# Side-chain changes in a minibinder against a DUF5018-related protein

The target is a DUF5018-related domain-containing protein from Bacteroidaceae.

Target sequence: MKKSILYLFLLLTSFTLGSCKMGLDDLPTFEEAELLNFWFEHREVVEKTAPDGSKYEQVVFTDLKEICSFKQLGESDGYVQCEVVVNTQASPKSLDMSNIVGKATISTAAYIQPIDGSPQLGGLGNFTAPTKYLVTSADQNNAKKYVINVVLK

Starting minibinder sequence: GVRIEADEETESIYIVFPSGRVYVINKKGQYQPLPPERFQFGLNYDPQLSSNKELIEKHKKIIIKIIRYVLRKRGYSDEEIEEVIKEAFNQ

Structure prediction before any mutation:
């Protein structure tokens, strides 16, 4: 073995050992993969007039969290079945569930991904049919699948 | 300065350094760094950050430990670090 290759391996080993000491305080330890809340945001484009008289468009966001009720119904077919009830009678906006923004709260430092062609959260999407999401823990040792069923009341 | 903010829904604490480095403390008091790409609002986790003093006080020892650790690695003196801590908790 060439001496330069041996030094490279020793350097890499030394860095990983130092990282282990730092990792006691910095390693991802969060194991939870929970979906804690799911709700919607209405977006609309509003035309505005600038002080100089020119026209421009502004996207207006309306948070619907207070009219959405999230609950888990139980596990079936490898998915946690979830329900989001939207109280449309209390909505300040006329809602189109085929063109609305989904939002979620998940376990701290976890991450959530759409599956089976479900809409990306945080952008306009279609929620007229059940949607599916995978939540993965920060330590990547746990993952849970969720189905979101929307009920309009 | 160093910002200390709470997410009331998850009971988590975020420590945001001027360099852009972020640490998170969960409800159980465990902590880890949070890579910048993971600190996204409205997509993967939607922390409603606040200055909830009760939650911040609950984790005060861990918050101070993290601030000291990060700033010492950046070459701050103990005196400078204590001033940063004092200012961070007076916001």
């Amino acid at each position: 073995m060439k001496k330069s290759i041996l030094y490279l391996f020793l350097l890499l080993t030394s860095f990983t050992l130092g990282s282990c000491k730092m990792g006691l305080d910095d390693l991802p330890t969060f194991e939870e993969a929970e979906l804690l809340n799911f709700w919607f945001e209405h977006r609309e484009v509003v035309e505005k007039t600038a002080p100089d008289g020119s026209k421009y468009e502004q996207v207006v966001f309306t948070d619907l969290k207070e009219i959405c009720s999230f609950k888990q119904l139980g596990e079936s077919d490898g998915y946690v079945q979830c329900e989001v009830v939207v109280n449309t009678q209390a909505s300040p906006k006329s809602l189109d569930m085929s063109n609305i923004v989904g939002k979620a709260t998940i376990s701290t430092a976890a991450y959530i991904q759409p599956i089976d062609g479900s809409p990306q959260l945080g952008g306009l999407g279609n929620f007229t049919a059940p949607t599916k999401y995978l939540v993965t823990s920060a330590d990547q040792n746990n993952a849970k699948k969720y189905v979101i069923n929307v009920v309009l009341k | 300065g160093v910002r200390i903010e709470a997410d009331e829904e998850t009971e988590s604490i975020y420590i945001v350094f001027p360099s852009g480095r972020v640490y998170v403390i969960n409800k159980k008091g465990q902590y880890q760094p949070l890579p910048p790409e993971r600190f996204q609002f409205g997509l993967n986790y939607d922390p409603q950050l606040s200055s909830n003093k009760e939650l911040i006080e609950k984790h005060k020892k861990i918050i101070i430990k993290i601030i000291r650790y990060v700033l010492r690695k950046r070459g701050y003196s103990d005196e400078e670090i204590e001033e940063v801590i004092k200012e961070a908790f007076n916001q």

All structures and binding outcomes described here are computed, and none has been measured.

## 1. T10Y/P33Y

With T10Y/P33Y, predicted binding is far weaker than for the starting design, which remains the parent sequence. Binder T10 sits in a loop, grazing target L36, T105, I106 and T108, while P33 in strand 4 has no consistent contact. The variant cannot be placed reliably on the target. A tyrosine may be too bulky at position 10, but either change could be responsible.

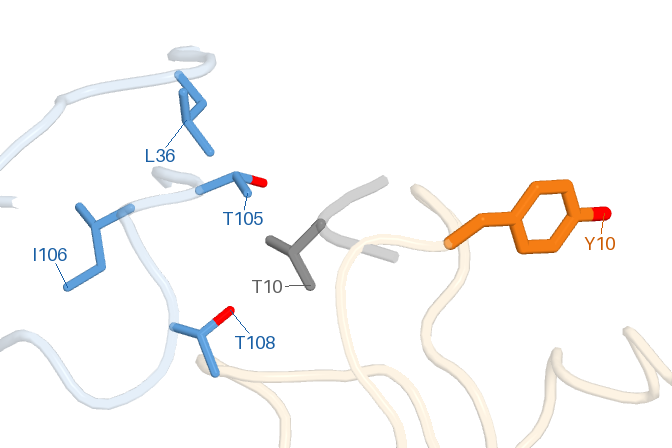
T10Y laid onto the parent's pose, with the old side chain in gray, the new one in orange and target L36, T105, I106 and T108 in blue. Dashes in these pictures mark polar contacts in a single prediction; only those that persist from model to model count as bonds in the text.

## 2. G42Y

G42Y is predicted to improve binding, and this variant becomes the parent sequence. The glycine in helix 1 only brushes target L121 and G122, and the tyrosine finds no steady partner. However, the pose shifts, and binder R38 gains a hydrogen bond to the backbone of target A110. The benefit may be indirect, perhaps because replacing a flexible glycine steadies the helix.

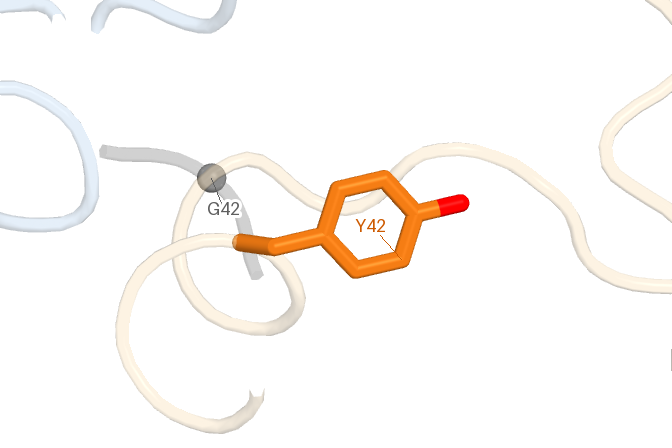
G42Y with the old binder laid onto the new pose and no target residue near enough to draw.

## 3. Q32Y/Y45W

The pair Q32Y/Y45W is strongly disfavored by the calculation and is dropped. In the parent, Q32 in strand 4 rests against target F30, and Y45 in helix 1 meets the hydrophobic target residues I112 and L121. With both side chains enlarged, no dependable binding pose emerges. Crowding is plausible, though it cannot be assigned to either site.

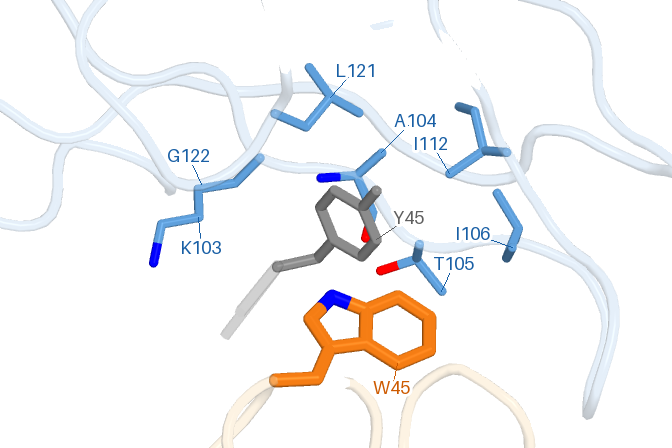
Y45W laid onto the parent's pose, among target residues including A104, I106, I112 and L121.

## 4. R38A

R38A leaves predicted binding about the same, so the parent keeps its arginine. From helix 1, R38 lies against target Y111 and hydrogen-bonds to the backbone of A109 and A110, whereas alanine simply touches A109. Meanwhile, binder E37 takes up contact with target Y111, and binder Q32 reaches target T29 and bonds to the F30 backbone. These gains may offset the loss of the arginine.

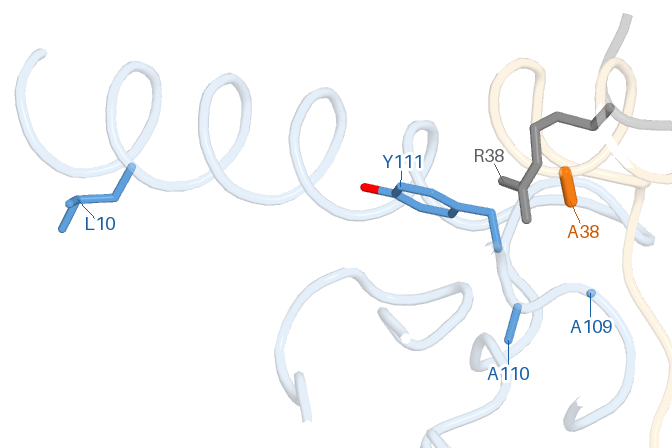
R38A beside target A109, A110 and Y111.

## 5. Y45I

Y45I is expected to enhance affinity and is carried forward. The isoleucine gives up the tyrosine's contact with target I112, keeps L121, and forms a backbone-to-backbone hydrogen bond with target A104. Its binder neighbor N44 gains a hydrogen bond from its own backbone to target K103, and another to the backbone of target G122. A smaller hydrophobic side chain probably lets the main chains approach closely enough to pair.

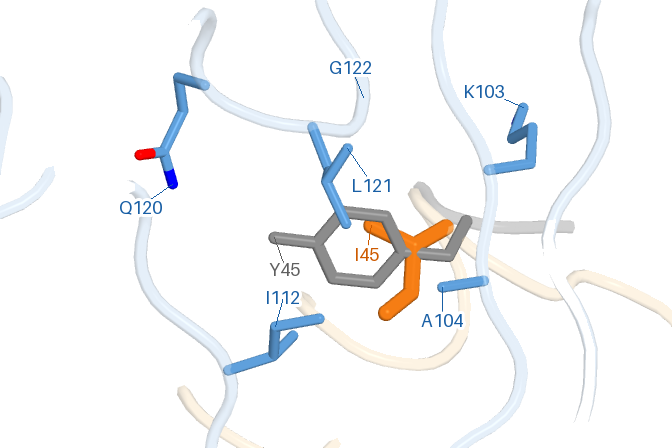
Y45I with target K103, A104, I112, Q120, L121 and G122.

## 6. Q32W/K73E

Together, Q32W/K73E are predicted to impair binding, and neither is kept. The tryptophan retains target F30 and adds L27, A138 and D139, while position 73 in helix 2 loses a marginal contact with target K21. Binder Q30, Y31 and P33 gain contacts too, but binder V24 leaves target F30 and I45 loses its backbone bond to target A104. Those losses may outweigh the wider contact, although the two changes cannot be judged separately.

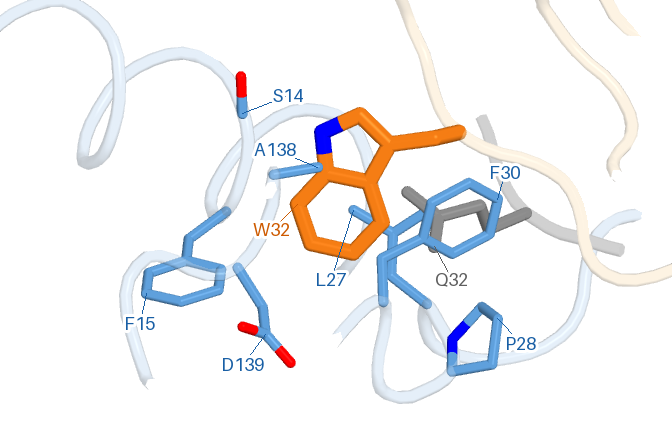
Q32W among target residues including L27, F30, A138 and D139.

## 7. Q30L

For Q30L, predicted binding is much weaker, and the parent sequence stands. Binder Q30 in strand 4 lies against target F30, and with leucine there the complex has no convincing pose. Leucine might seem a natural partner for phenylalanine, but the position may be partly exposed to water and better served by a polar tip. The contacts alone do not explain so large a drop.

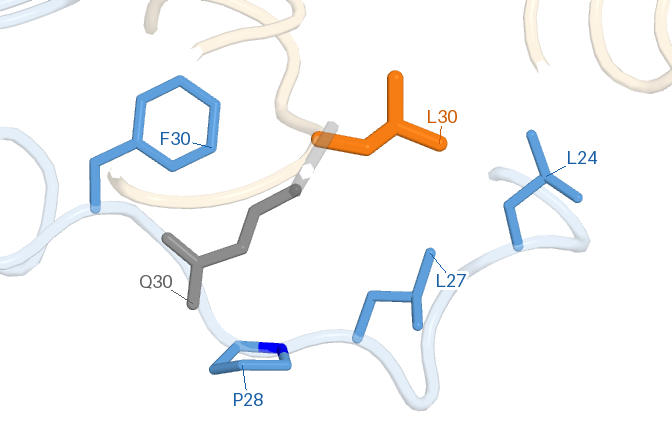
Q30L laid onto the parent's pose, near target L24, L27, P28 and F30.

## 8. Y23M

Y23M is predicted to be very harmful and is discarded. The tyrosine in strand 3 presses against target L24, while the methionine variant yields no trustworthy arrangement of the two proteins. Methionine is hydrophobic but flexible, and it lacks the broad, flat ring. That ring may support the target's loop, the binder's own fold, or both.

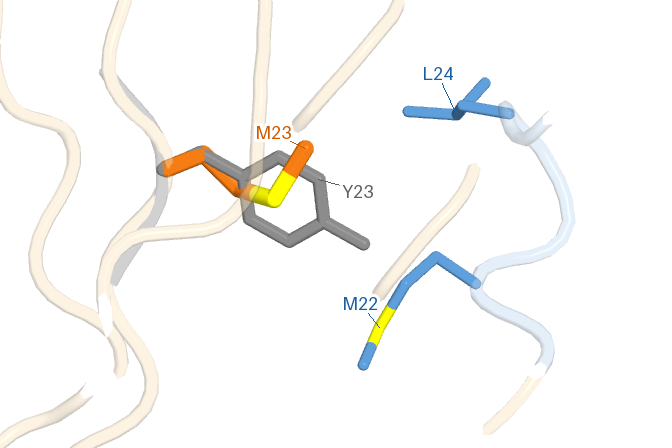
Y23M laid onto the parent's pose, next to target M22 and L24.

## 9. S12L

S12L is expected to reduce affinity sharply, so serine stays. Binder S12 in strand 2 sits against target T108 and hydrogen-bonds to it. Leucine adds bulk and removes the hydroxyl, and the variant cannot be positioned with confidence. This spot appears to suit a small polar group that can come close to the threonine.

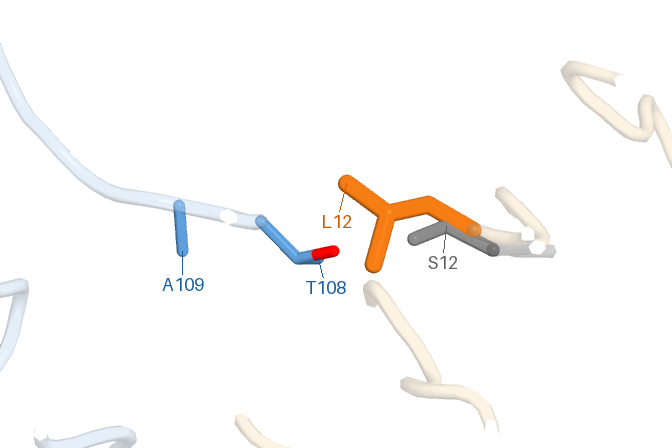
S12L laid onto the parent's pose, by target T108 and A109.

## 10. D46T

D46T is predicted to be harmless but brings no clear gain, and it is not adopted. In the loop after helix 1, the aspartate touches target W39 and hydrogen-bonds to T105. Threonine exchanges these contacts for a hydrogen bond to the backbone of target A104. The even trade suggests that the negative charge is dispensable here.

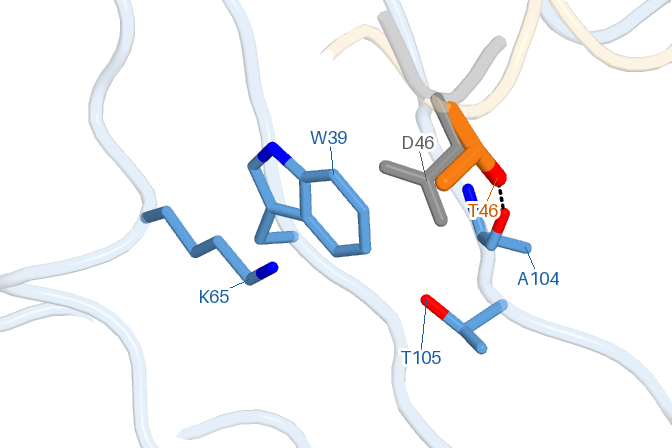
D46T with target W39, K65, A104 and T105.

## 11. E5F/D46G

E5F/D46G is favored by the calculation, and both changes enter the parent sequence. Position 5 in strand 1 has no lasting target contact before or after. G46 lacks the aspartate's bond to target T105 and only skims W39, K103 and A104. The pose shifts, and binder N44 loses its bond to target G122.

The contacts do not account for the gain. Glycine may let the loop settle more comfortably, or phenylalanine may stabilize the binder's sheet, but neither change is tested alone.

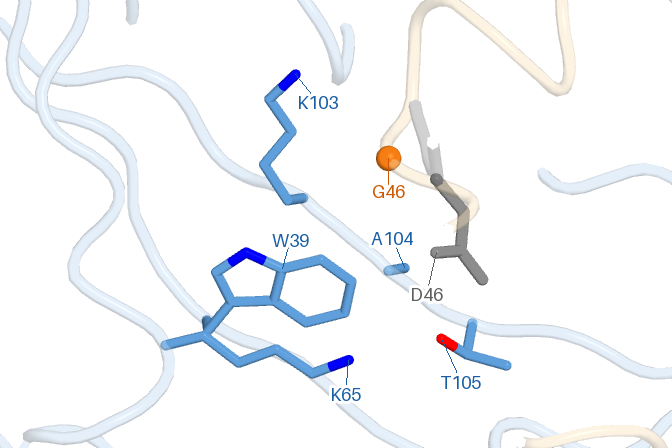
D46G with target W39, K65, K103, A104 and T105.

## 12. L43Y

L43Y is predicted to impair binding severely and is left behind. Neither leucine nor tyrosine makes steady contact with the target from this helix 1 position, yet binder V24 loses its contact with target T108. One possibility is that the larger ring disturbs the binder's internal packing, and that the disturbance spreads to the binding face.

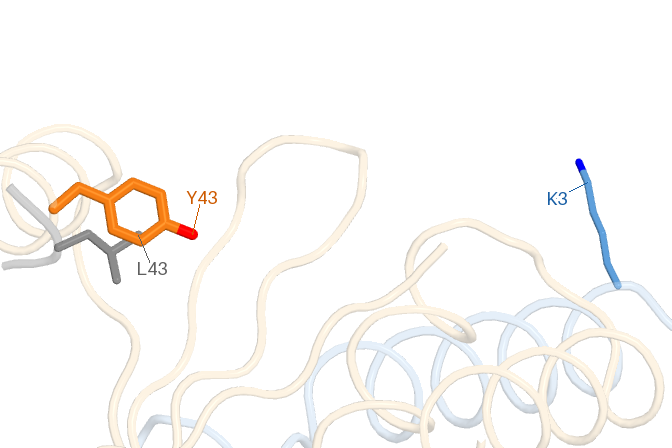
L43Y with target K3.

## 13. F41E

With F41E, predicted binding is stronger, making this variant the new parent sequence. The phenylalanine in helix 1 leans on target I112, which the glutamate hardly reaches. No new contact explains the improvement. Glutamate is comfortable in helices and in water, so it may suit a position where the aromatic contact contributes little.

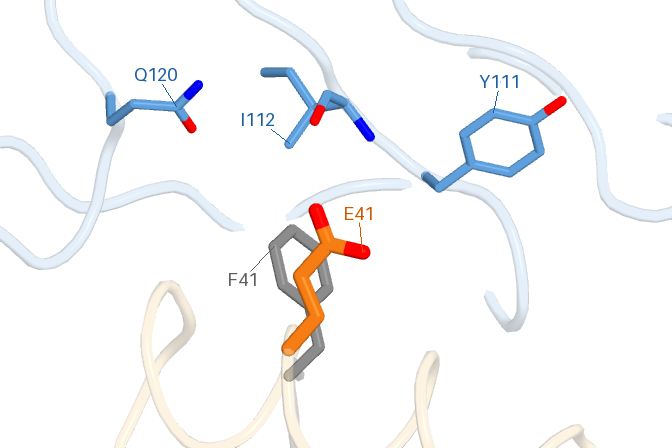
F41E near target Y111, I112 and Q120.

## 14. G46H

G46H is disfavored by the calculation, and glycine is retained. Unlike glycine, histidine lies against target T105 and hydrogen-bonds to it. But the pose shifts, breaking the bond between binder S12 and target T108. The contacts that binder Y42 and P47 make in the parent, with target I106 and T105 respectively, also disappear. The local gain seems to cost the fit of the wider interface.

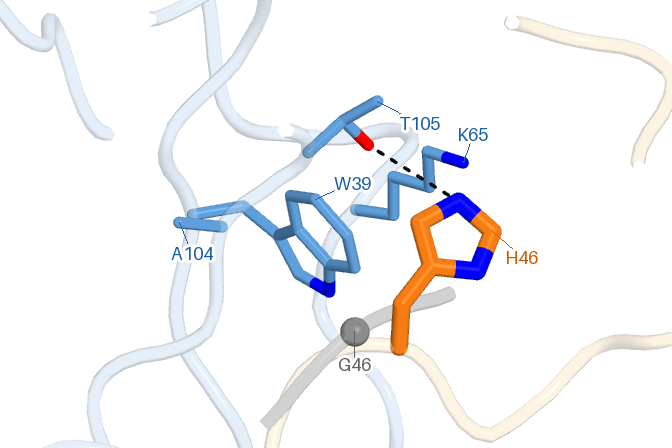
G46H beside target W39, K65, A104 and T105.

## 15. S12Q

S12Q is expected to reduce affinity greatly, leaving the parent sequence unchanged. Glutamine still touches and hydrogen-bonds to target T108, and binder P33 and Y69 gain interactions with target D25 and L24, respectively. However, binder Y42 parts from target I106, and binder P47 from target T105. Taken with S12L, this suggests that size matters at position 12, since a longer side chain can keep the bond while displacing other parts of the binder.

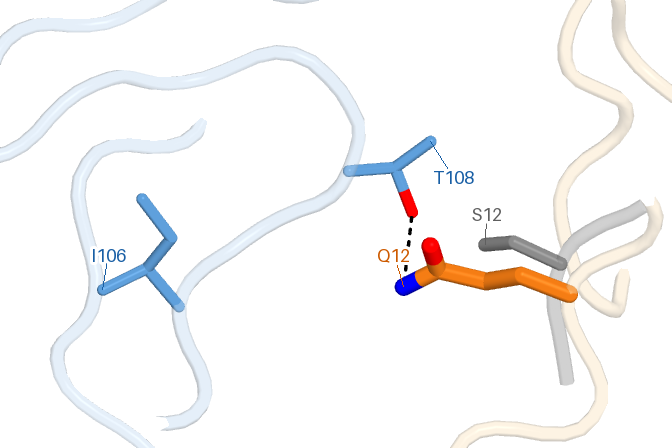
S12Q next to target I106 and T108.

## 16. Q30E

Q30E makes little difference to predicted binding and is not carried forward. Glutamate rests against target F30 just as glutamine does. The two share a similar shape and a polar tip, whereas leucine is shorter and wholly nonpolar. Shape or polarity therefore seems to count for more here than whether the tip is neutral or negative.

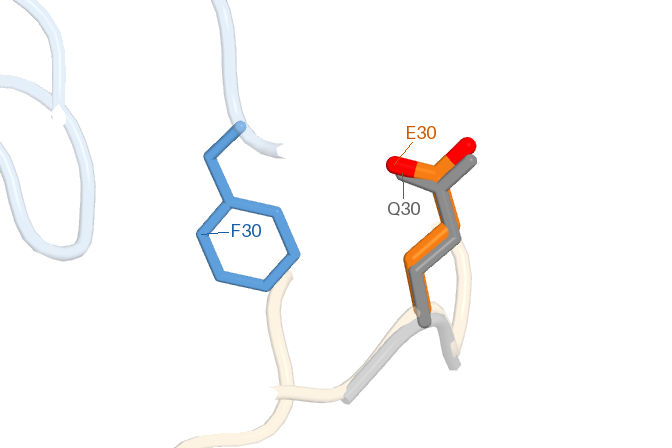
Q30E against target F30.

## 17. R38K/G46I

R38K/G46I is predicted to be highly harmful, and the parent sequence is kept. Lysine preserves the contact with target Y111, while I46 makes only glancing contact with target A104. Binder I45 loses its backbone bond to A104, and binder Y42 and P47 separate from target I106 and T105. The earlier R38A and G46H variants make bulk at position 46 the likelier cause, though this pair does not isolate it.

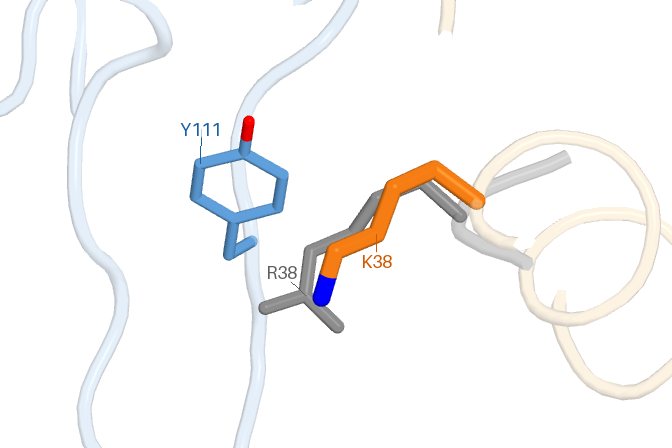
R38K beside target Y111.

## The final design and what this target wants

The best design is variant 13, which carries E5F/F41E/G42Y/Y45I/D46G. Its predicted binding is far stronger than that of the starting design, and its interface is modelled with confidence.

Final sequence: GVRIFADEETESIYIVFPSGRVYVINKKGQYQPLPPERFQEYLNIGPQLSSNKELIEKHKKIIIKIIRYVLRKRGYSDEEIEEVIKEAFNQ

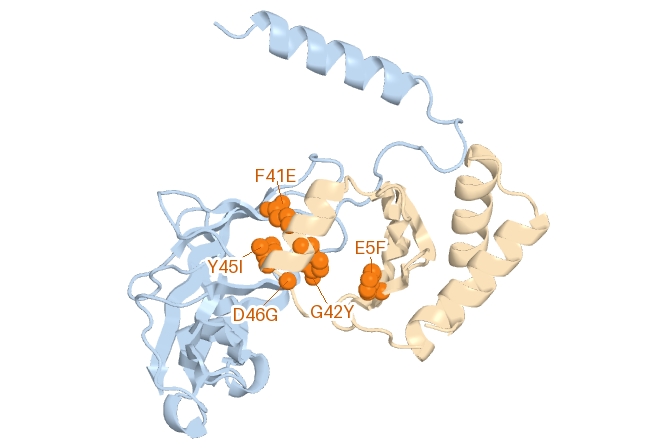
The whole final complex, with the target in pale blue, the binder in pale orange and side chains that differ from the start as orange spheres.

The predictions favor a binder that fits closely along target residues K103 to Y111. Binder S12 bonds to target T108, and both larger replacements fare badly, so this position appears to need a small polar side chain. A compact hydrophobic residue suits position 45, where isoleucine meets target L121 and pairs its backbone with A104. Nearby, binder Y42 contacts target I106, and binder P47 contacts target W39 and T105. Binder E9, never varied, hydrogen-bonds to target N37 and T105 and forms a salt bridge with K65.

Along the target loop from L24 to F30, the models favor tyrosine over methionine at binder position 23, where it finally bonds to target D25. Binder Y31, I66 and Y69 gather around target L24, and binder N26, Q30 and Q32 around target F30, with glutamine or glutamate acceptable at position 30. In helix 1, position 38 tolerates alanine and position 41 prefers glutamate to phenylalanine.

The predictions argue against bulk at binder positions 12 and 46, leucine at 30 and tyrosine at 43. Aromatic residues at 10, 32 and 33 are suspect, though they appear only in paired changes. Overall, the calculations favor preserving the close fit around target A104 to T108 over adding contacts that disturb it.